Editing a minibinder against a Nocardia DUF4254 protein

The target is a DUF4254 domain-containing protein from Nocardia, possibly just one domain of it. Structures and outcomes here are all computed predictions, and none has been tested experimentally.

Target sequence: MTPRPDQGTLPDREALLAACRGWPPTTDSPILAAAVELAELHELRMNGPDGDAWQIDRARLRWAAAIDHLVASSTPAPSPDAPLHTETLGQIIDRMAQLTTLAFAMLIDGLETAFHAVHTELNDLARGYEDLAAEVLAGTRRLPVRDPHR

Starting design, 73 residues: MTNKEKRALDRKLEELVADAFLKYADLEDDEIRAKLDEMRKVVKNARGEDPEEALKKVFDIMEEISEIEEKRR

Here is the predicted structure of the unmutated complex.
């Protein structure tokens, strides 16, 4: 293992985008490993048989929940008055993987305007991830509890 | 070649095309735009069949784009 300098316990934007493309991480990060699994599931969902969608979506939920567990166990408890964000980091990373797969599919099919729109959305989400991750590491933002009382 | 290796090559091909389209997104050069579309079609047509040949063609097209850029400088 060759660790790189790390700015915290959460992956940076560039490493996360690479994992969402399906590239194995160069660092020993369980969050990045989960992102690679999410990327593979989104590719399979788009290119695979229709009958597997339910199983794929359940696996996506499990990987997103695994990310949320890792975040909770490796970041400080937020201040009691910290504002609540609307999504978990696992949900955000799952959506980044989804947008990455969609952008490639749109481009290869010749939908260039749609590709650029999705790619812009992906980059905005990745920047939002970075800002949110910094607030979570600082304890100044609360994340929702996944499936509270459902 | 294994199915896993073919999928990895397919992803690399898609990434190369995407990077090229992003690099030249604001360029209105008809010759470069035609090369970008040629690259996309090579990757689309190769899905699952001959990724090594497609990769060679993509790199050749990328070199042609570089040559066009050098001549216009």
């Amino acid at each position: 293992m060759t660790p790189r300098p790390d700015q915290g316990t959460l992956p940076d934007r560039e490493a996360l985008l690479a994992a969402c493309r399906g590239w194995p991480p160069t660092t020993d990060s369980p969050i990045l490993a989960a992102a690679v699994e999410l990327a593979e599931l989104h590719e399979l969902r788009m290119n695979g048989p229709d009958g597997d969608a339910w199983q794929i979506d359940r696996a996506r939920l499990r990987w997103a929940a695994a990310i949320d567990h890792l975040v909770a166990s490796s970041t400080p408890a937020p201040s009691p008055d910290a504002p609540l964000h609307t999504e978990t980091l696992g949900q955000i990373i799952d959506r980044m993987a989804q947008l990455t797969t969609l952008a490639f599919a749109m481009l290869i099919d010749g939908l260039e305007t749609a590709f650029h729109a999705v790619h812009t959305e992906l980059n905005d989400l990745a920047r939002g991830y970075e800002d949110l991750a910094a607030e979570v590491l600082a304890g100044t933002r609360r994340l929702p509890v996944r499936d509270p009382h459902r | 070649m294994t199915n896993k290796e073919k999928r990895a090559l397919d992803r690399k091909l898609e990434e190369l095309v995407a990077d090229a389209f992003l690099k030249y997104a604001d360029l209105e050069d008809d010759e470069i735009r035609a090369k970008l579309d040629e690259m996309r079609k090579v990757v689309k047509n190769a899905r699952g069949e001959d990724p090594e040949e497609a990769l060679k063609k993509v790199f050749d097209i990328m070199e042609e784009i570089s040559e066009i850029e050098e001549k216009r400088r």

The binder meets the target with two helices. On helix 1, Arg7 and Arg11 form salt bridges to target Glu43, while Lys12 and Glu15 lie against target Trp23, with Glu15 also pairing with target Arg21. Binder Glu14, Val17, Ala18, Phe21 and Leu22 cover a largely hydrophobic target surface that includes Phe104, Leu107, Ile108 and Phe115. On helix 2, Arg33 pairs with target Glu112, and Arg40, Val43 and Lys44 gather around target Ile108, joined by Arg47 from the following loop. Each variant is made from the best design so far, called the parent, and is compared with it.

Relative to the parent, R7V+A18N is predicted to bind far worse. Binder Arg7 gives up its bridge to target Glu43, and a polar amide replaces the Ala18 methyl that rests against target Phe104 and Phe115. Either could be costly, and the variant has no reliable placement from which to tell.

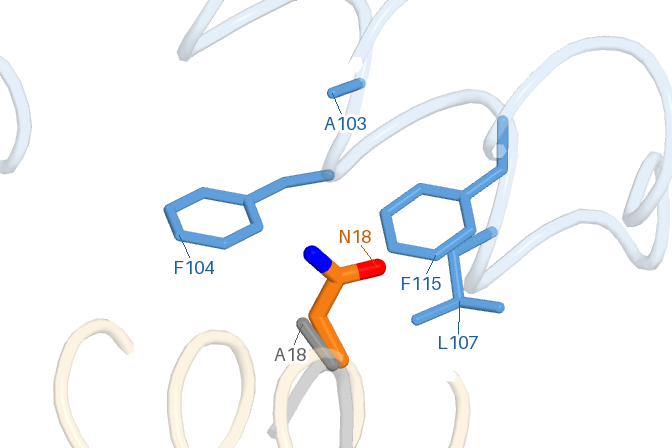
A18N laid onto the parent's pose near target Ala103, Phe104, Leu107 and Phe115, with the old side chain gray, the new one orange and target residues blue. In every panel, a dashed line is a polar contact in that particular model; the description keeps to bonds found in a majority of the models.

A18H+F21M is expected to bind much more weakly than the parent. No dependable complex emerges. Histidine may be too bulky for the space Ala18 occupies beside the target's phenylalanines, and flexible methionine may be a poor substitute for the flat Phe21 ring against target Leu107 and Glu112.

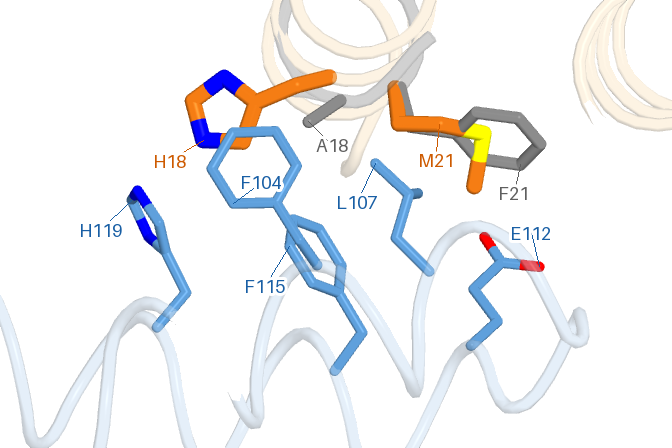
A18H+F21M with target Phe104, Leu107, Glu112, Phe115 and His119.

For R33Y+R40I, the computed verdict is strongly detrimental. In the parent, binder Arg33 bridges to target Glu112, and Arg40 lies along target Leu107, Ile108 and Gly110, hydrogen-bonding to the Ile108 backbone. Tyrosine lacks the charge for the first role, and isoleucine has no side-chain donor for the second. Where the variant would sit is uncertain.

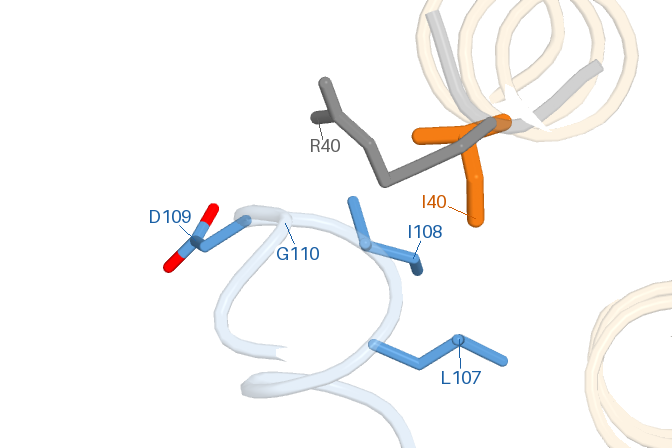
R40I with target Leu107, Ile108, Asp109 and Gly110.

Variant E15W+K44M gives a large loss in predicted affinity. Binder Met44 still touches target Ile108. Trp15 reaches target Arg21, Thr100, Ala103 and His119, but lacks Glu15's salt bridge to Arg21 and hydrogen bond to Trp23. Binder Val17 and Arg40 also leave target Leu107, and binder Glu14 and Asp37 come close to like charges. The added bulk appears not to repay these losses.

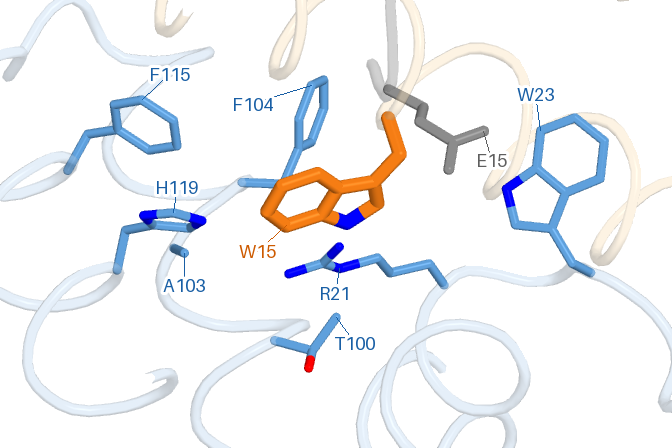
E15W with target Arg21, Trp23, Thr100, Ala103, Phe104, Phe115 and His119.

R7I+R11E is likely a wash in predicted binding. Both bridges to target Glu43 disappear and the binder adopts a different pose, with Ile7 against the target's Glu14, Leu17 and Ala18, and Glu11 hydrogen-bonded to target His119. The tie therefore says little about whether the arginines are dispensable in the original arrangement. The starting design remains the parent.

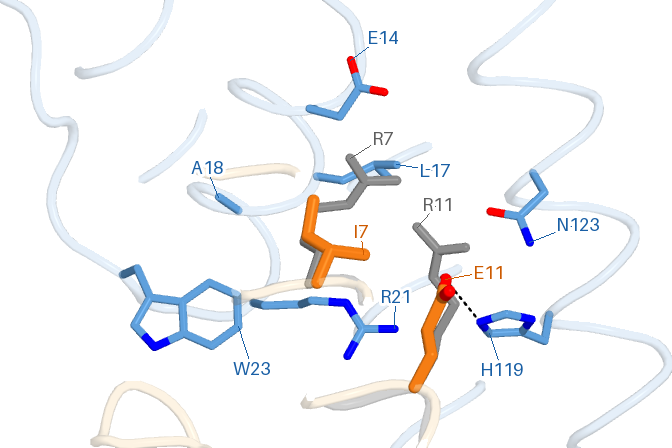
R7I+R11E, with the parent laid onto the new pose, near target Glu14, Leu17, Ala18, Arg21, Trp23, His119 and Asn123.

Compared with the parent, A8W+F21R is predicted to bind much worse. Binder Ala8 only grazes target Trp23, and with no trustworthy pose it is unclear whether a tryptophan fits there. Arg21 on the binder could in principle pair with target Glu112, but it also replaces the ring covering target Leu107 with a charged group, a plausible liability.

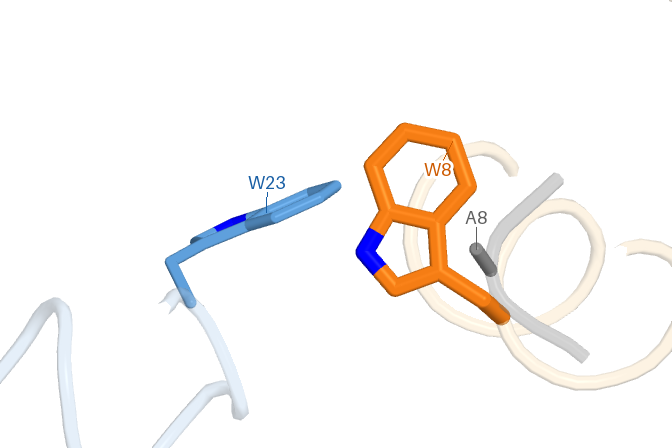
A8W laid onto the parent's pose beside target Trp23.

R11D+F21L binds far more weakly than the parent in the prediction. The pose changes, and binder Asp11 hydrogen-bonds to target His119 where Arg11 had paired with Glu43. Leu21 keeps contact with target Glu112 but loses Leu107. Both variants with an acid at position 11 shift the binder, perhaps through repulsion from target Glu43, though only this one also gives up the Phe21 ring.

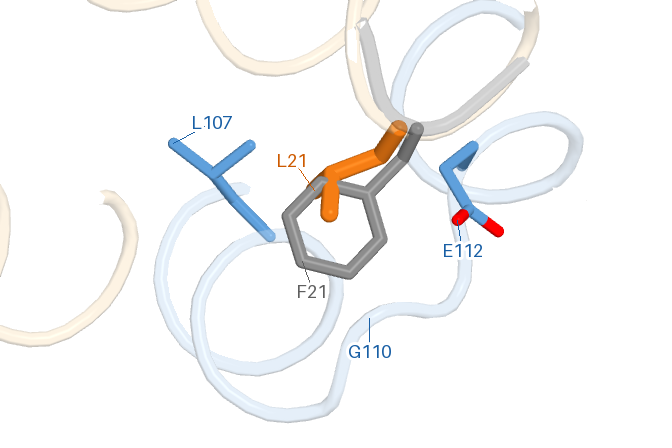
F21L, with the parent laid onto the new pose, near target Leu107, Gly110 and Glu112.

The predicted effect of L22Y+V43I is heavily detrimental. Binder Leu22 sits against target Phe115 and His119, and Val43 against target Ile108. Both edits enlarge side chains that already touch the target, so crowding is a reasonable guess, although no well-defined complex is available to show it.

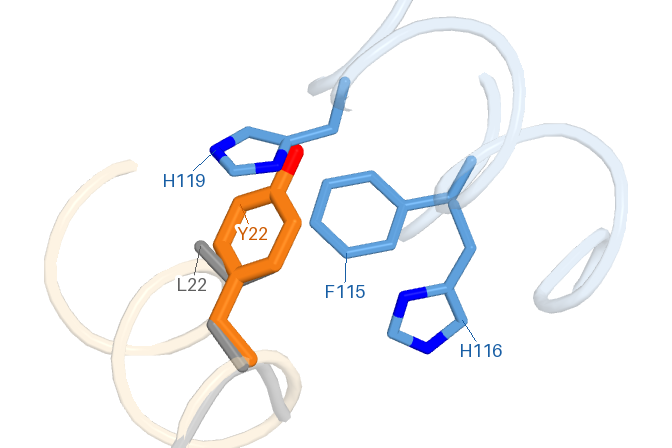
L22Y laid onto the parent's pose near target Phe115, His116 and His119.

Variant K12S+E14R brings a gain in predicted affinity. Binder Arg14 keeps Glu14's contact with target Phe104 and adds a salt bridge to target Glu43, so the charge reversal seems well suited to this acidic neighbor. Ser12 only brushes target Trp23, while binder Arg11 leaves Glu43 for target Gly22 and Trp23. The gain comes despite looser contact from binder Val17 to Leu107 and Ala18 to Phe104. Neither edit is tested alone, and both carry forward in the new parent.

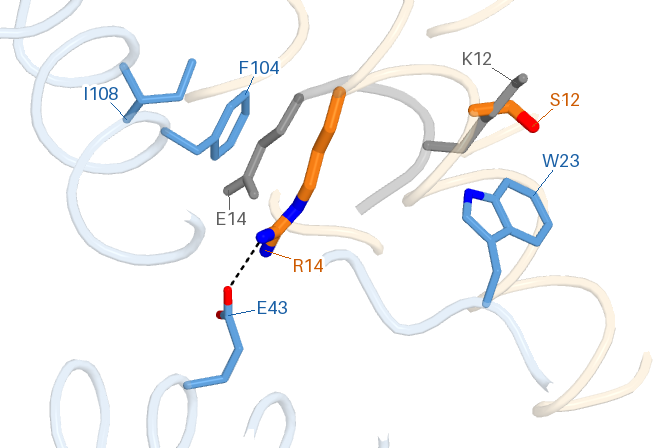
K12S+E14R with target Trp23, Glu43, Phe104 and Ile108.

A18S+R40D is likely a major setback for binding. The binder can no longer be placed with confidence. Serine adds a hydroxyl beside target Phe115, a modest change. Aspartate cannot reproduce Arg40's hydrogen bond to the target Ile108 backbone and brings negative charge near target Asp109, making it the more suspect edit.

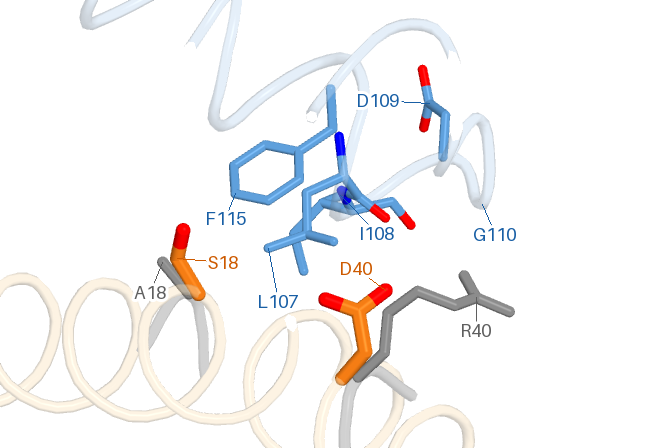
A18S+R40D laid onto the parent's pose near target Leu107, Ile108, Asp109, Gly110 and Phe115.

Against the parent, L22Y+V43F is predicted to bind far worse. Again the position of the binder is unresolved, now with aromatic rings facing both target Phe115 and Ile108. Tyr22 is common to this variant and L22Y+V43I, but each also enlarges binder Val43, so either site could be responsible.

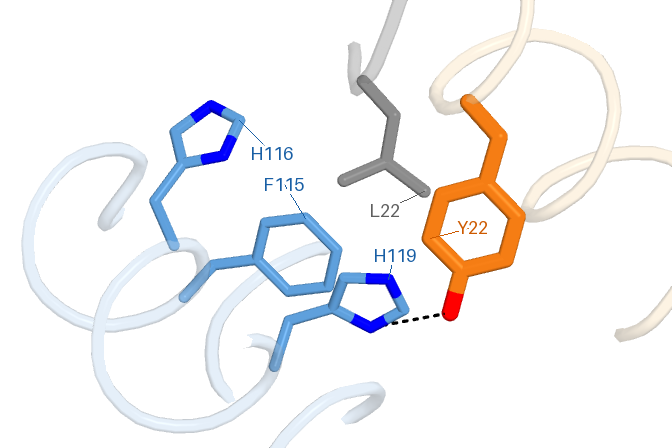
L22Y with target Phe115, His116 and His119.

A8M+E15Y is expected to bind more weakly than the parent. Binder Ala8 touches target Trp23 in this parent, whereas Met8 only skims Gly22. Tyr15 hydrogen-bonds to target Arg21 and reaches Phe104, but the salt bridge to Arg21 and the hydrogen bond to Trp23 are gone. Binder Arg11 also moves from Gly22 and Trp23 to target Glu40. As with Trp15, a ring seems a poor trade for the carboxylate.

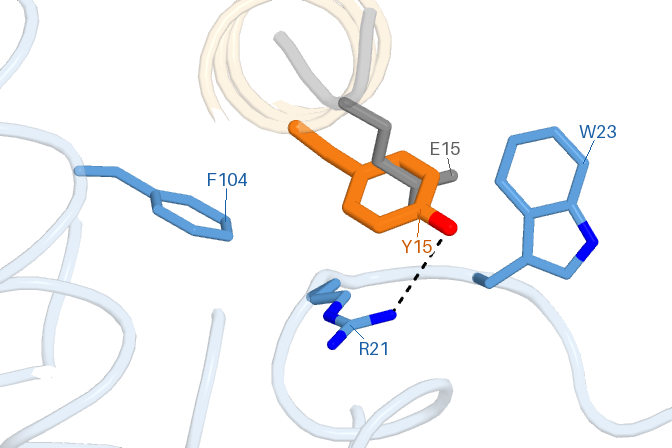
E15Y with target Arg21, Trp23 and Phe104.

For V17I+R40I, the modelled outcome is severely detrimental. Binder Val17 is only lightly in touch with target Leu107, and no credible pose shows whether isoleucine closes the gap. Every variant that removes binder Arg40 has fared this way, which suggests that its hold on the target Ile108 backbone matters, though a second edit is always present.

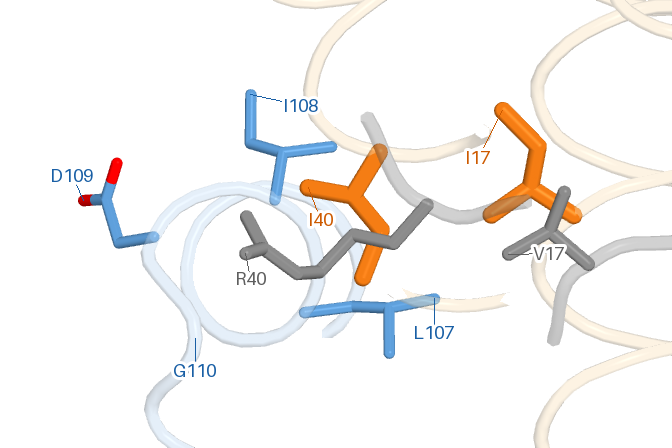
V17I+R40I with target Leu107, Ile108, Asp109 and Gly110.

Variant A8M+A18T shows essentially no change in predicted affinity. Binder Met8 lies against target Trp23 and Pro24, and Thr18 keeps alanine's contact with target Phe115. Position 18 can evidently accept a small side chain with a hydroxyl. That points toward Asp40 as the problem in A18S+R40D, much as the tolerance of Met8 points toward Tyr15 in A8M+E15Y. The parent is retained.

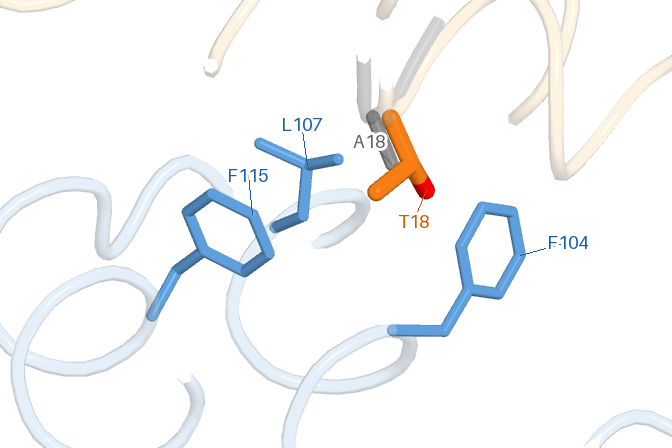
A18T with target Phe104, Leu107 and Phe115.

L22T+K44G is likely a large setback in affinity. Binder Thr22 makes only glancing contact with target Phe115, His116 and His119, where leucine sat firmly against Phe115 and His119. Gly44 hardly reaches target Ile108 and loses the salt bridge that Lys44 makes to target Asp109 in this parent. Glycine may also weaken the helix. Renewed contact between binder Val17 and target Leu107 does not compensate.

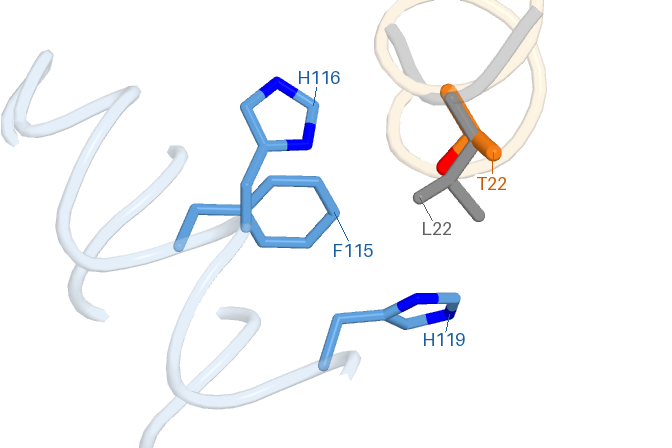
L22T with target Phe115, His116 and His119.

Relative to the parent, F21Y+R33S is predicted to bind worse. Binder Tyr21 preserves phenylalanine's contacts with target Leu107 and Glu112, but Ser33 has no lasting contact with the target. The missing salt bridge from Arg33 to Glu112 is the likeliest cause. Binder Arg11 also loses a hydrogen bond to the target Gly22 backbone, and added packing from Ser12, Arg14 and Val17 does not offset the losses.

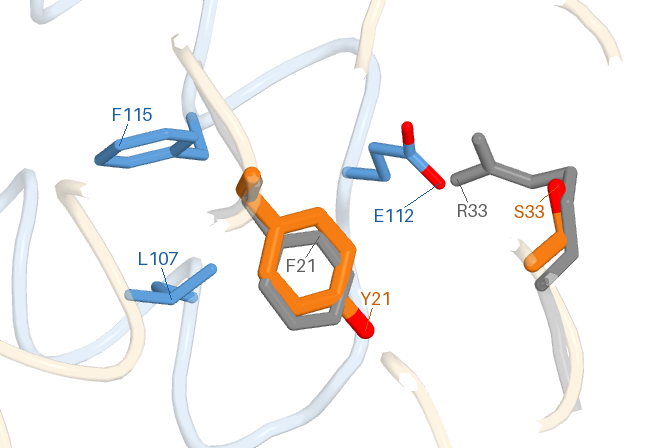
F21Y+R33S with target Leu107, Glu112 and Phe115.

E15D+F21Y is predicted to bind more strongly than the parent. Binder Asp15 keeps the salt bridge to target Arg21 and the hydrogen bond to Trp23, and now touches Phe104. Tyr21 again covers target Leu107 and Glu112, this time with Arg33 in place. Binder Lys4 gains a bridge to target Glu37, Arg7 meets target Leu44, and Arg11 leaves Gly22 and Trp23. The shorter acid may reseat helix 1 favorably, even though binder Asp10 comes near the like-charged target Glu43. Credit cannot be divided between the edits, and both pass into the new parent.

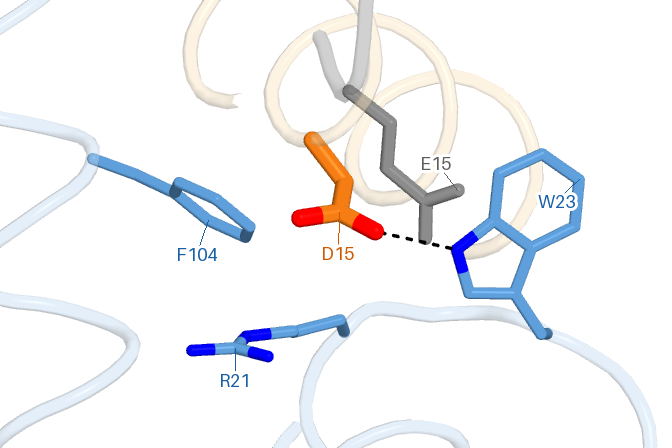
E15D with target Arg21, Trp23 and Phe104.

The computed verdict on A25S+D26Q is inconsequential. Neither binder position has a persistent target contact in the parent. Ser25 just brushes target His116 and Gln26 stays clear, consistent with both lying at the edge of the interface or beyond it. The parent is unchanged.

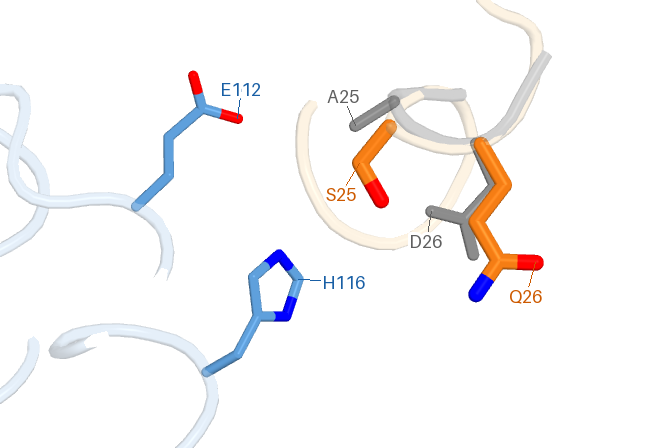
A25S+D26Q with target Glu112 and His116.

The best design overall carries K12S+E14R+E15D+F21Y. It is predicted to bind far better than the starting design, and its interface is modelled with confidence.

Final design: MTNKEKRALDRSLRDLVADAYLKYADLEDDEIRAKLDEMRKVVKNARGEDPEEALKKVFDIMEEISEIEEKRR

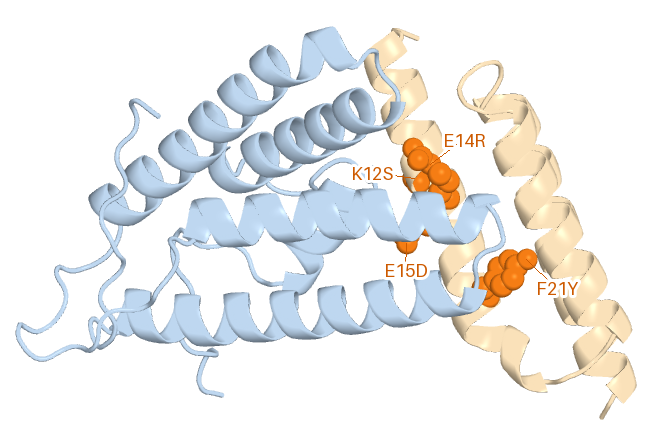
The whole final complex, with the target pale blue, the binder pale orange and the side chains that differ from the start as orange spheres.

The predictions favor a binder that covers the target's hydrophobic surface and matches the charges around it, though paired edits make each single-position preference an inference. Positive side chains suit the acidic patch: in the final design, binder Lys4 pairs with target Glu37, Arg7 and Arg11 with Glu40, and Arg11 and Arg14 with Glu43. Binder position 15 favors an acid that engages both target Arg21 and Trp23, with Ser12 and Leu16 also resting against Trp23.

Over target Leu107 and Phe115, the favored binder residues are Val17, a small alanine or threonine at 18, an aromatic ring at 21 and leucine at 22. On helix 2, the predictions favor keeping Arg33 for target Glu112, Arg40 for the Ile108 backbone, compact Val43 against the Ile108 side chain, and Lys44 for Ile108 and Asp109. Binder positions 8, 25 and 26 appear more forgiving. The changes to avoid, on this computed evidence, are rings at 15, larger polar groups at 18, loss of the ring at 21, resizing 22 or enlarging 43, and removing the basic side chains at 33, 40 and 44. Acids at 11 also call for caution, since both variants carrying one move the binder to a different pose.